Client: A histidine on one of the target's helices lies against a tryptophan and a leucine of the binder. What proteins are these?

Consultant: The target is a Flavobacteriales restriction endonuclease, or possibly one domain of it, and the binder is a 63-residue minibinder. All structures here are computed, and all outcomes are estimates from the modelled interface, not measurements.

Client: Here is the target: MIQTIENPETVKELLESIVTHLENRGYENIKADHPDYETPTKFIQQNDESELIPDVTARRNGSKYYFEIAQKTDKKDELVSKWKLLATMAHIKNSQFKVFVPHGSMQFTRRILKQNNIDAGVVSI

And the starting binder: QKAFFASGEEDDEERWRRLRELKRYYRRYMKNPGSEKLKREFQKQLEEFLRYNGVDVIIAYFQ

Computed backbone of the complex, before any changes:
């Protein structure tokens, strides 16, 4: 989702806020799909070899957590597939998948999570 | 309890069964992370679980 944000300054400010939020909560080894950060581990889709890169990953108490920044999109199937993957990976690692929700995207986010049975924490930003 | 994929009762039971099996393969792989056999077995199980949930992904990642 980071890559769908058109304004680079908005992306950087939002990401800095998220990183501060995570550091304040004991997360370490924070990675993000942004040039100023180390790239999170990628996933490869079978059908077309496209890459799925988590927006943010971090570690806490030895567990790897996955985070996404919610943005409204018409490409809901791709979003749902990505979020189902991340929620599954978090669960098998005994951690959590969490979605950071900017102003104006909460209804969209909760609808996606509910309609697709995706287990995720939701954090307003 | 309806923790991870809350839906109908029968769907919950089958989904939880598949998730427990996936975690079993993950734990086996984590005990011997250098084993290519266990890695491939885990990846296959993960792909099958995701396909059950409508996601078709080949998993190539470095943890």
């Amino acid at each position: 989702m980071i890559q769908t944000i058109e304004n680079p300054e908005t992306v950087k400010e939002l990401l800095e806020s998220i990183v501060t939020h995570l550091e304040n909560r004991g997360y370490e080894n924070i990675k993000a799909d942004h040039p100023d950060y180390e790239t999170p581990t990628k996933f490869i889709q079978q059908n077309d070899e496209s890459e799925l890169i988590p927006d943010v990953t971090a570690r806490r108490n030895g567990s790897k957590y996955y985070f996404e920044i919610a943005q409204k999109t018409d490409k809901k199937d791709e979003l749902v597939s990505k979020w189902k993957l991340l929620a599954t990976m978090a669960h098998i690692k005994n951690s959590q998948f969490k979605v950071f929700v900017p102003h104006g995207s909460m209804q969209f986010t909760r609808r996606i999570l509910k309609q697709n049975n995706i287990d995720a924490g939701v954090v307003s930003i | 309890q309806k923790a991870f994929f809350a839906s109908g009762e029968e769907d919950d039971e089958e989904r939880w069964r598949r998730l427990r099996e996936l975690k079993r393969y993950y734990r086996r792989y984590m005990k011997n992370p250098g084993s290519e056999k266990l890695k491939r077995e885990f990846q296959k199980q993960l792909e099958e679980f995701l396909r059950y949930n409508g996601v078709d992904v080949i998993i190539a990642y470095f943890q």

How do they meet?

Consultant: The histidine is the target's H91. The binder's two helices cover it and its neighbours, including L85, T88, M89 and I92. The binder's C-terminal tail runs along the target strand carrying F43, I44 and Q45.

Client: The first mutant has F5→I in helix 1 and V57→L in the tail. What happens?

Consultant: Predicted affinity increases. Binder F5 only grazes target T88 and N117, and isoleucine there makes no stable contact. Binder L57 keeps the valine's contact with target Q45 and also reaches S81 and L85. The longer side chain plausibly fills that space better, though the changes are not tested apart. Both go into the current lead.

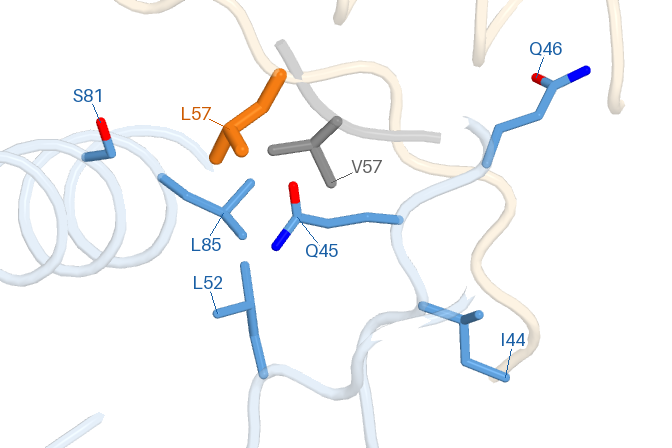
Binder V57→L near target Q45, S81 and L85, with the old side chain gray, the new one orange and target residues blue. Here and below, any dashes link polar atoms that lie close in one sampled model; the text counts only contacts that most of the models share.

Client: What about L19→Q in helix 1?

Consultant: This mutant is predicted to bind worse than the current lead. Leucine packs against target H91, while glutamine touches it and adds a hydrogen bond. A polar group must shed water to make such a bond, so in this setting it may not pay for itself. L19 stays.

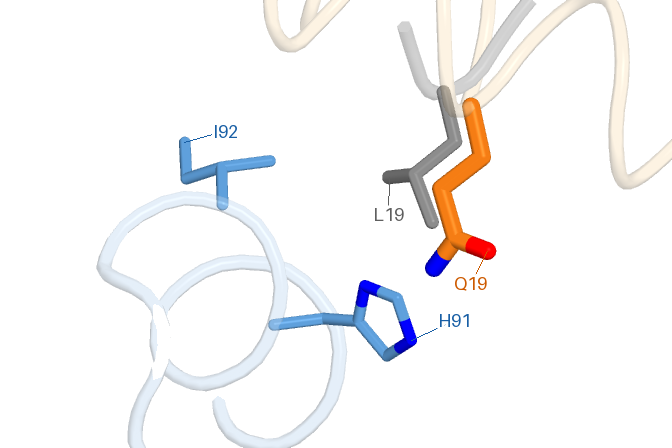
Binder L19→Q beside target H91 and I92.

Client: And F62→L, near the end of the tail?

Consultant: The calculation strongly disfavors it. The phenylalanine has no persistent target contact in the current lead, whereas leucine rests on target F43. However, the binder shifts position and its L57 leaves target S81. That rearrangement may cost more than the new contact supplies.

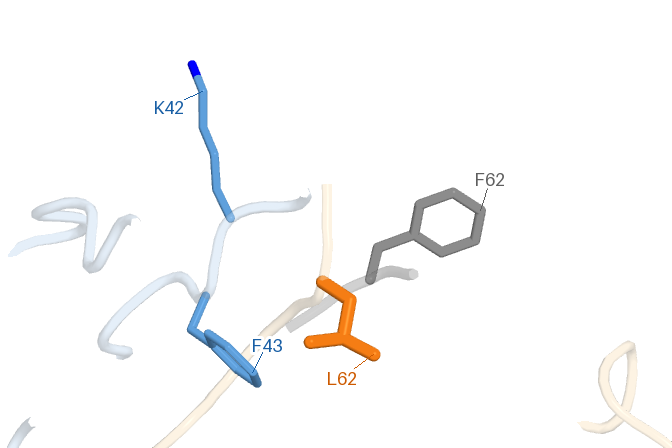
Binder F62→L with target K42 and F43.

Client: How does F42→Y in helix 2 fare together with V55→S in the tail?

Consultant: Expect a much weaker binder. In the current lead, F42 sits on target I92, and V55 on target S81 and K84. The mutant cannot be placed reliably, so its contacts are unknown. Both changes bring a hydroxyl to a packing position, which could be costly, but neither can be singled out.

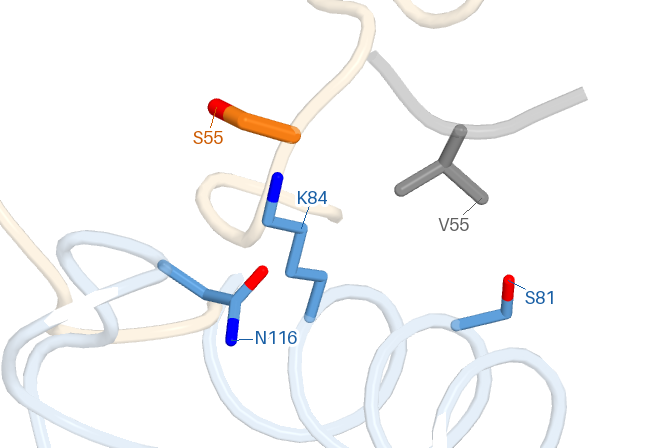
Binder V55→S, laid onto the earlier design's pose, near target S81, K84 and N116.

Client: What does L46→F do in helix 2?

Consultant: Predicted affinity decreases sharply. Leucine contacts target M89, and phenylalanine touches both M89 and T88. Binder F62 also meets M89, while binder L57 loses target S81. The rigid ring may be too bulky between these helices, disturbing the fit despite its wider reach.

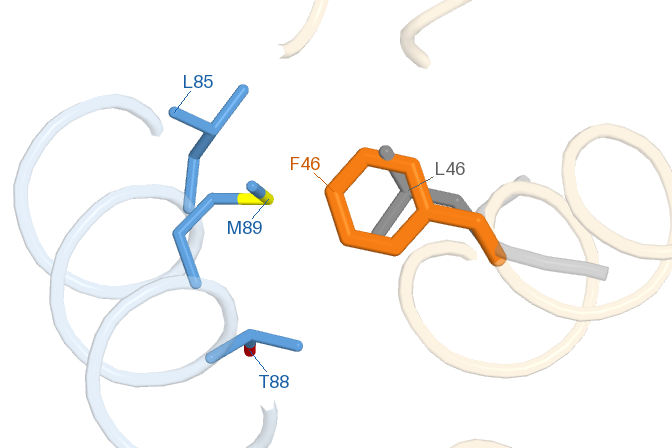
Binder L46→F facing target L85, T88 and M89.

Client: Suppose we combine Q1→E at the N-terminus with Y26→H in helix 1.

Consultant: The pair is expected to reduce affinity greatly. Binder Y26 packs on target I92 and K93 and hydrogen-bonds to K93, but the shorter histidine retains only I92. Position 1 goes from brushing target R110 to lying on S124. The binder also moves, its F4 engaging target R110 and V122 and its Y61 leaving target T41. Either change could be responsible.

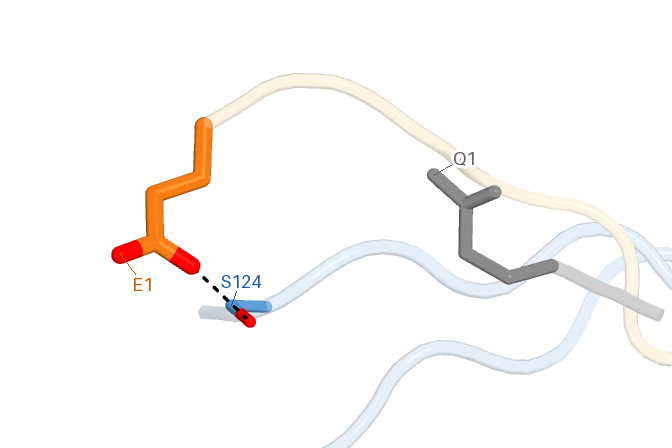
Binder Q1→E near target S124, with the old binder laid onto the new pose.

Client: What is the prediction for I58→N in the tail?

Consultant: This one is predicted to bind better, and becomes the current lead. Both residues lie against target Q46 and share a backbone hydrogen bond with it. Elsewhere, binder F4 gains target D119, and binder Y26 loses its hydrogen bond to target K93. These contacts do not clearly explain the gain, although an amide may suit a glutamine neighbour better than a hydrocarbon does.

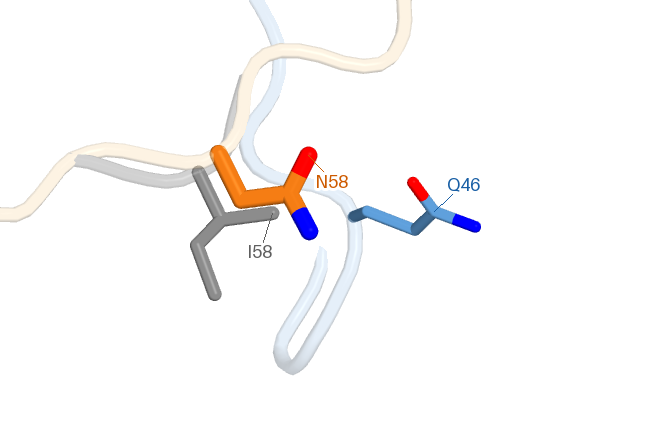
Binder I58→N alongside target Q46.

Client: And F4→I in helix 1, with V55→A?

Consultant: Predicted affinity is essentially unchanged. Binder F4 lies on target N117, I118 and D119, and isoleucine gives those up. Alanine at 55 still meets target S81 and K84. Unless the effects cancel, neither the ring nor the valine's full bulk seems essential. Neither change is kept.

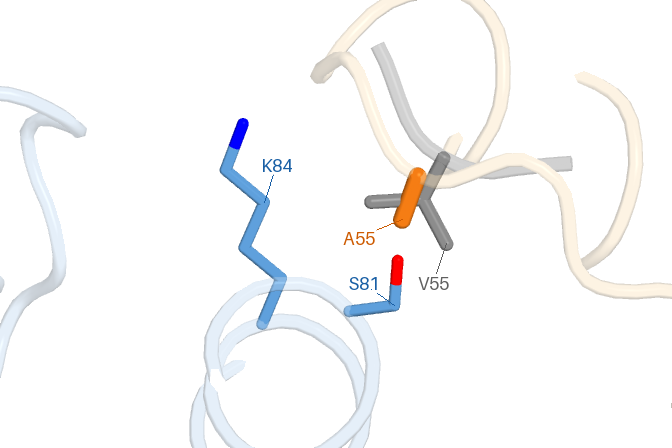
Binder V55→A next to target S81 and K84.

Client: Back at position 62, what about F62→Q?

Consultant: The calculation favors it, so it joins the current lead. Beforehand, F62 packs on target F43 and M89, whereas glutamine only skims T41, K42 and I44. Binder I59 gains a backbone hydrogen bond to target Q46, and binder F4 leaves target D119. Given the leucine result, a polar residue here may let the tail settle along the strand better than a hydrophobic one does.

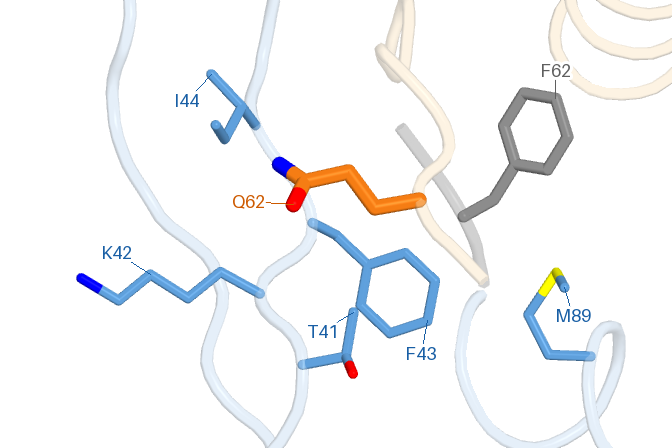
Binder F62→Q among target T41, K42, F43, I44 and M89.

Client: How about A60→R in the tail?

Consultant: It makes little difference to predicted affinity. Arginine preserves alanine's backbone hydrogen bond with target I44 and its contact with Q46, adding packing on I44 and a salt bridge to target E49. Water competes well for surface charges, which may explain the lack of benefit. A60 remains.

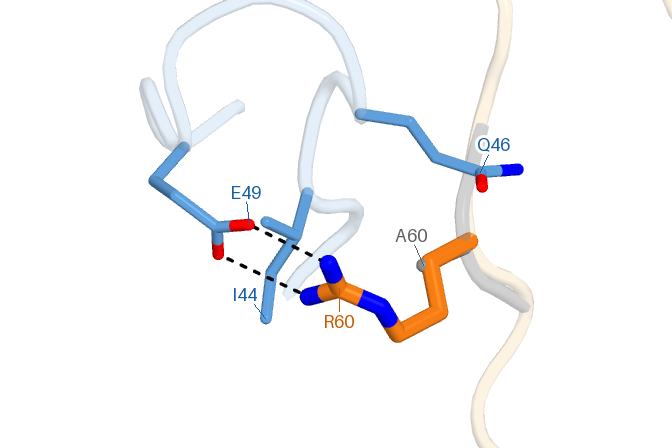
Binder A60→R with target I44, Q46 and E49.

Client: What if F49→D in helix 2 comes with A60→G?

Consultant: That mutant is predicted to bind far worse. Binder F49 packs on target T88, which aspartate hardly reaches. Glycine keeps the backbone bond to target I44 but loses Q46. Binder N58 and I59 also lose hydrogen bonds to Q46, although binder Y26 regains its bond to target K93. A charge in the helix packing and a floppier tail are both plausible causes.

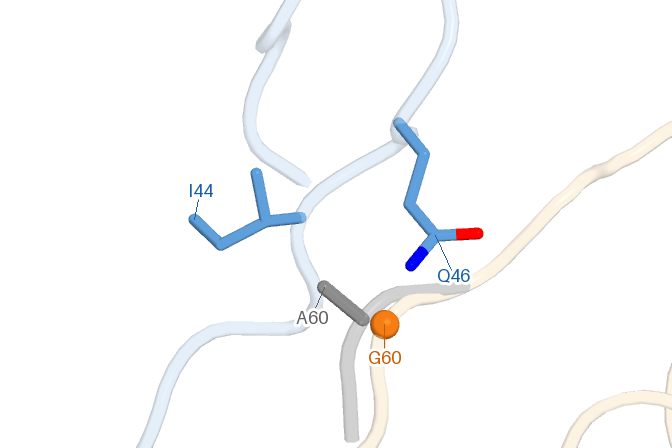
Binder A60→G by target I44 and Q46.

Client: And two serines in the tail, L57→S and I59→S?

Consultant: They bring a large decrease in predicted affinity. Binder L57 packs on target L52 and L85, and binder I59 on target F43 and L85, while the serines merely skirt the target's I44 to N47 stretch. Backbone bonds from binder positions 58, 59 and 60 disappear too. This suggests that the hydrophobic pair holds the tail in place for hydrogen bonding, though their separate shares are unknown.

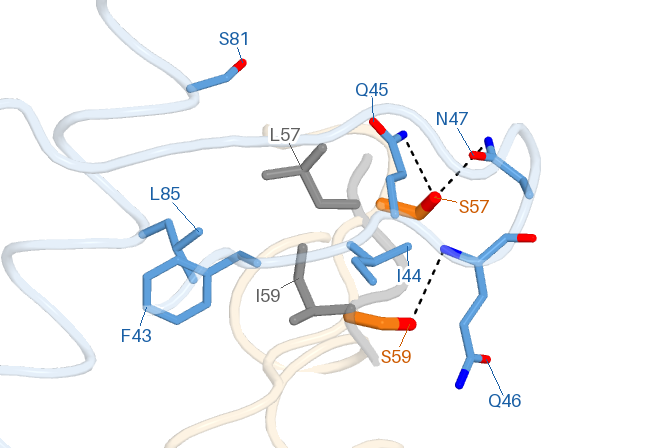
Binder L57→S and I59→S near target F43, Q45, Q46 and L85.

Client: Does E13→R in helix 1 alter anything?

Consultant: The calculation is indifferent to it. Neither residue has a lasting contact with the target, so the charge reversal probably goes unnoticed at the interface. The current lead stands.

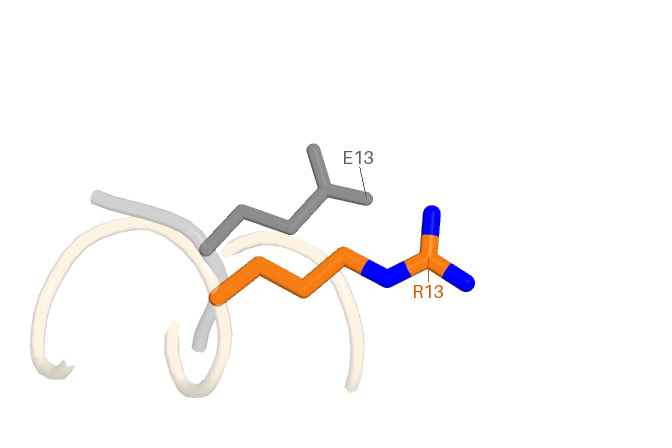
Binder E13→R, with no target residue close enough to be drawn.

Client: What about S7→G in helix 1, together with A60→R?

Consultant: The mutant is expected to bind about as well as the current lead. Position 7 stays clear of the target either way. Binder R60 again adds packing on target I44 and the salt bridge to E49, and binder Y26 bonds to target K93. These polar additions seem to buy little, and the changes are not adopted.

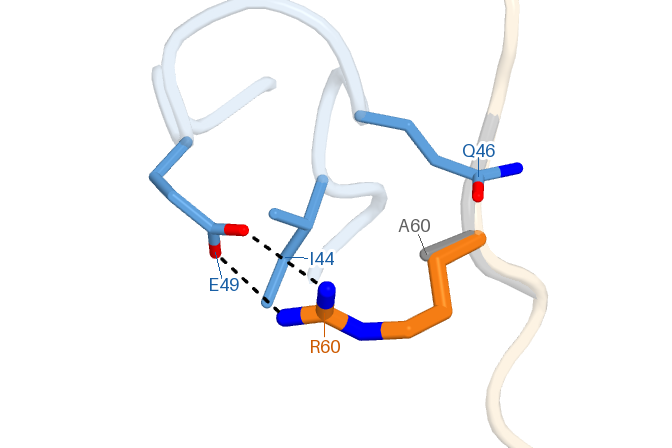
Binder A60→R, from the mutant with S7→G, near target I44, Q46 and E49.

Client: And L19→Q combined with A60→R?

Consultant: Predicted affinity holds roughly level, so the current lead stays. Binder Q19 touches target H91 as leucine does, now without a hydrogen bond, while binder W16 loses that histidine. Binder R60 contacts target I44 and Q46 but forms no salt bridge. The earlier penalty for L19→Q does not show here, and the contacts cannot tell us whether the arginine or the updated lead accounts for that.

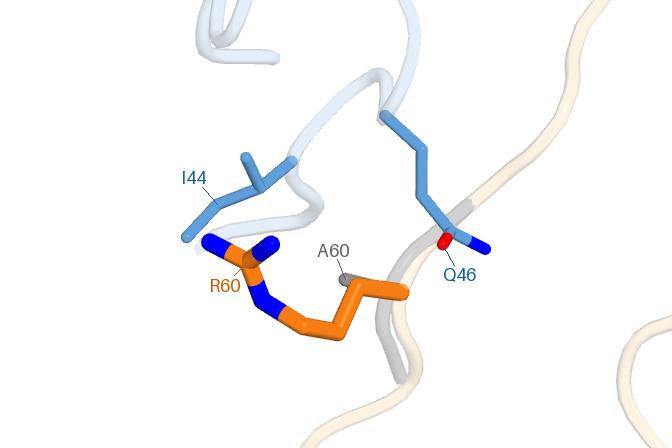
Binder A60→R, from the mutant with L19→Q, beside target I44 and Q46.

Client: What do F42→W and F49→W do in helix 2?

Consultant: Together they are expected to reduce affinity markedly. Binder W42 keeps the contact with target I92 and adds M89, and binder W49 keeps target T88 and adds a hydrogen bond to it. Binder Y26 bonds to target K93, but binder N58 loses its packing and a hydrogen bond with target Q46. One or both larger rings may disturb the seating of the helix and, through it, the tail.

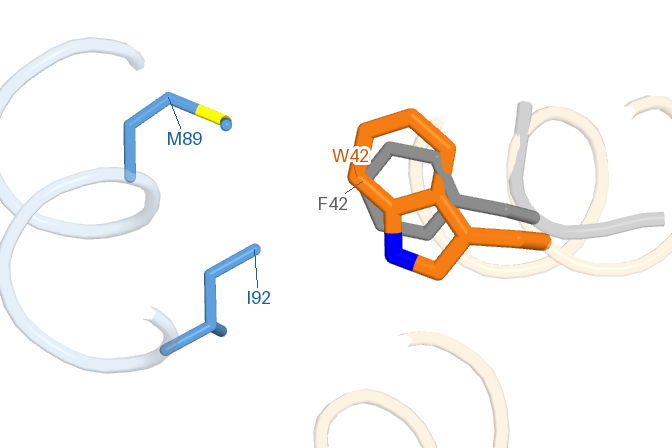
Binder F42→W against target M89 and I92.

Client: Which design comes out best overall?

Consultant: The one carrying F5→I, V57→L, I58→N and F62→Q. It is predicted to bind far better than the start, with a confidently modelled interface.

Its sequence is: QKAFIASGEEDDEERWRRLRELKRYYRRYMKNPGSEKLKREFQKQLEEFLRYNGVDLNIAYQQ

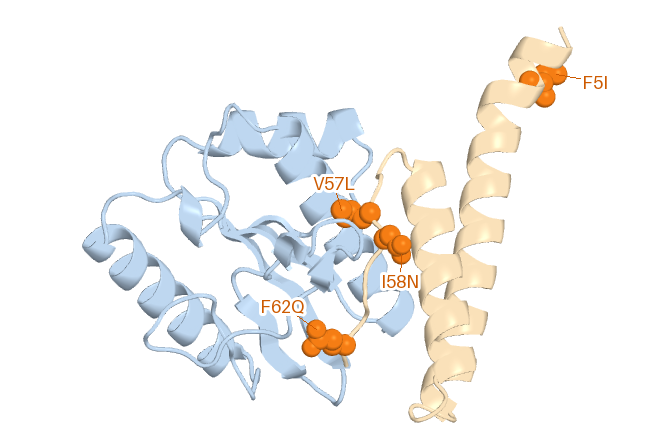
The whole final complex, with the target pale blue, the binder pale orange and side chains that differ from the start as orange spheres.

Client: So what does this target want from a binder?

Consultant: The predictions favor closely fitted hydrophobic packing on the target helix. Binder W16 and L19 cover H91, binder L22, Y26 and F42 cover I92, and binder L46, F49 and L50 meet M89, T88 and L85 respectively. Several of these rest on modelled contacts alone, without a separate test.

In the tail, the predictions favor hydrophobic L57 and I59 against target L52, F43 and L85, with backbone hydrogen bonds to target I44 and Q46. They prefer polar amides at binder positions 58 and 62, while position 60 accepts alanine or arginine.

They argue against larger rings in helix 2, serines in place of the tail's hydrophobic pair, and leucine at 62. Mutants that put more polar residues at binder positions 26, 42 or 49 also fare poorly, though always with a second change. An added salt bridge or hydrogen bond is no guarantee of higher predicted affinity, and the calculation appears to care more about keeping the helices and tail seated together.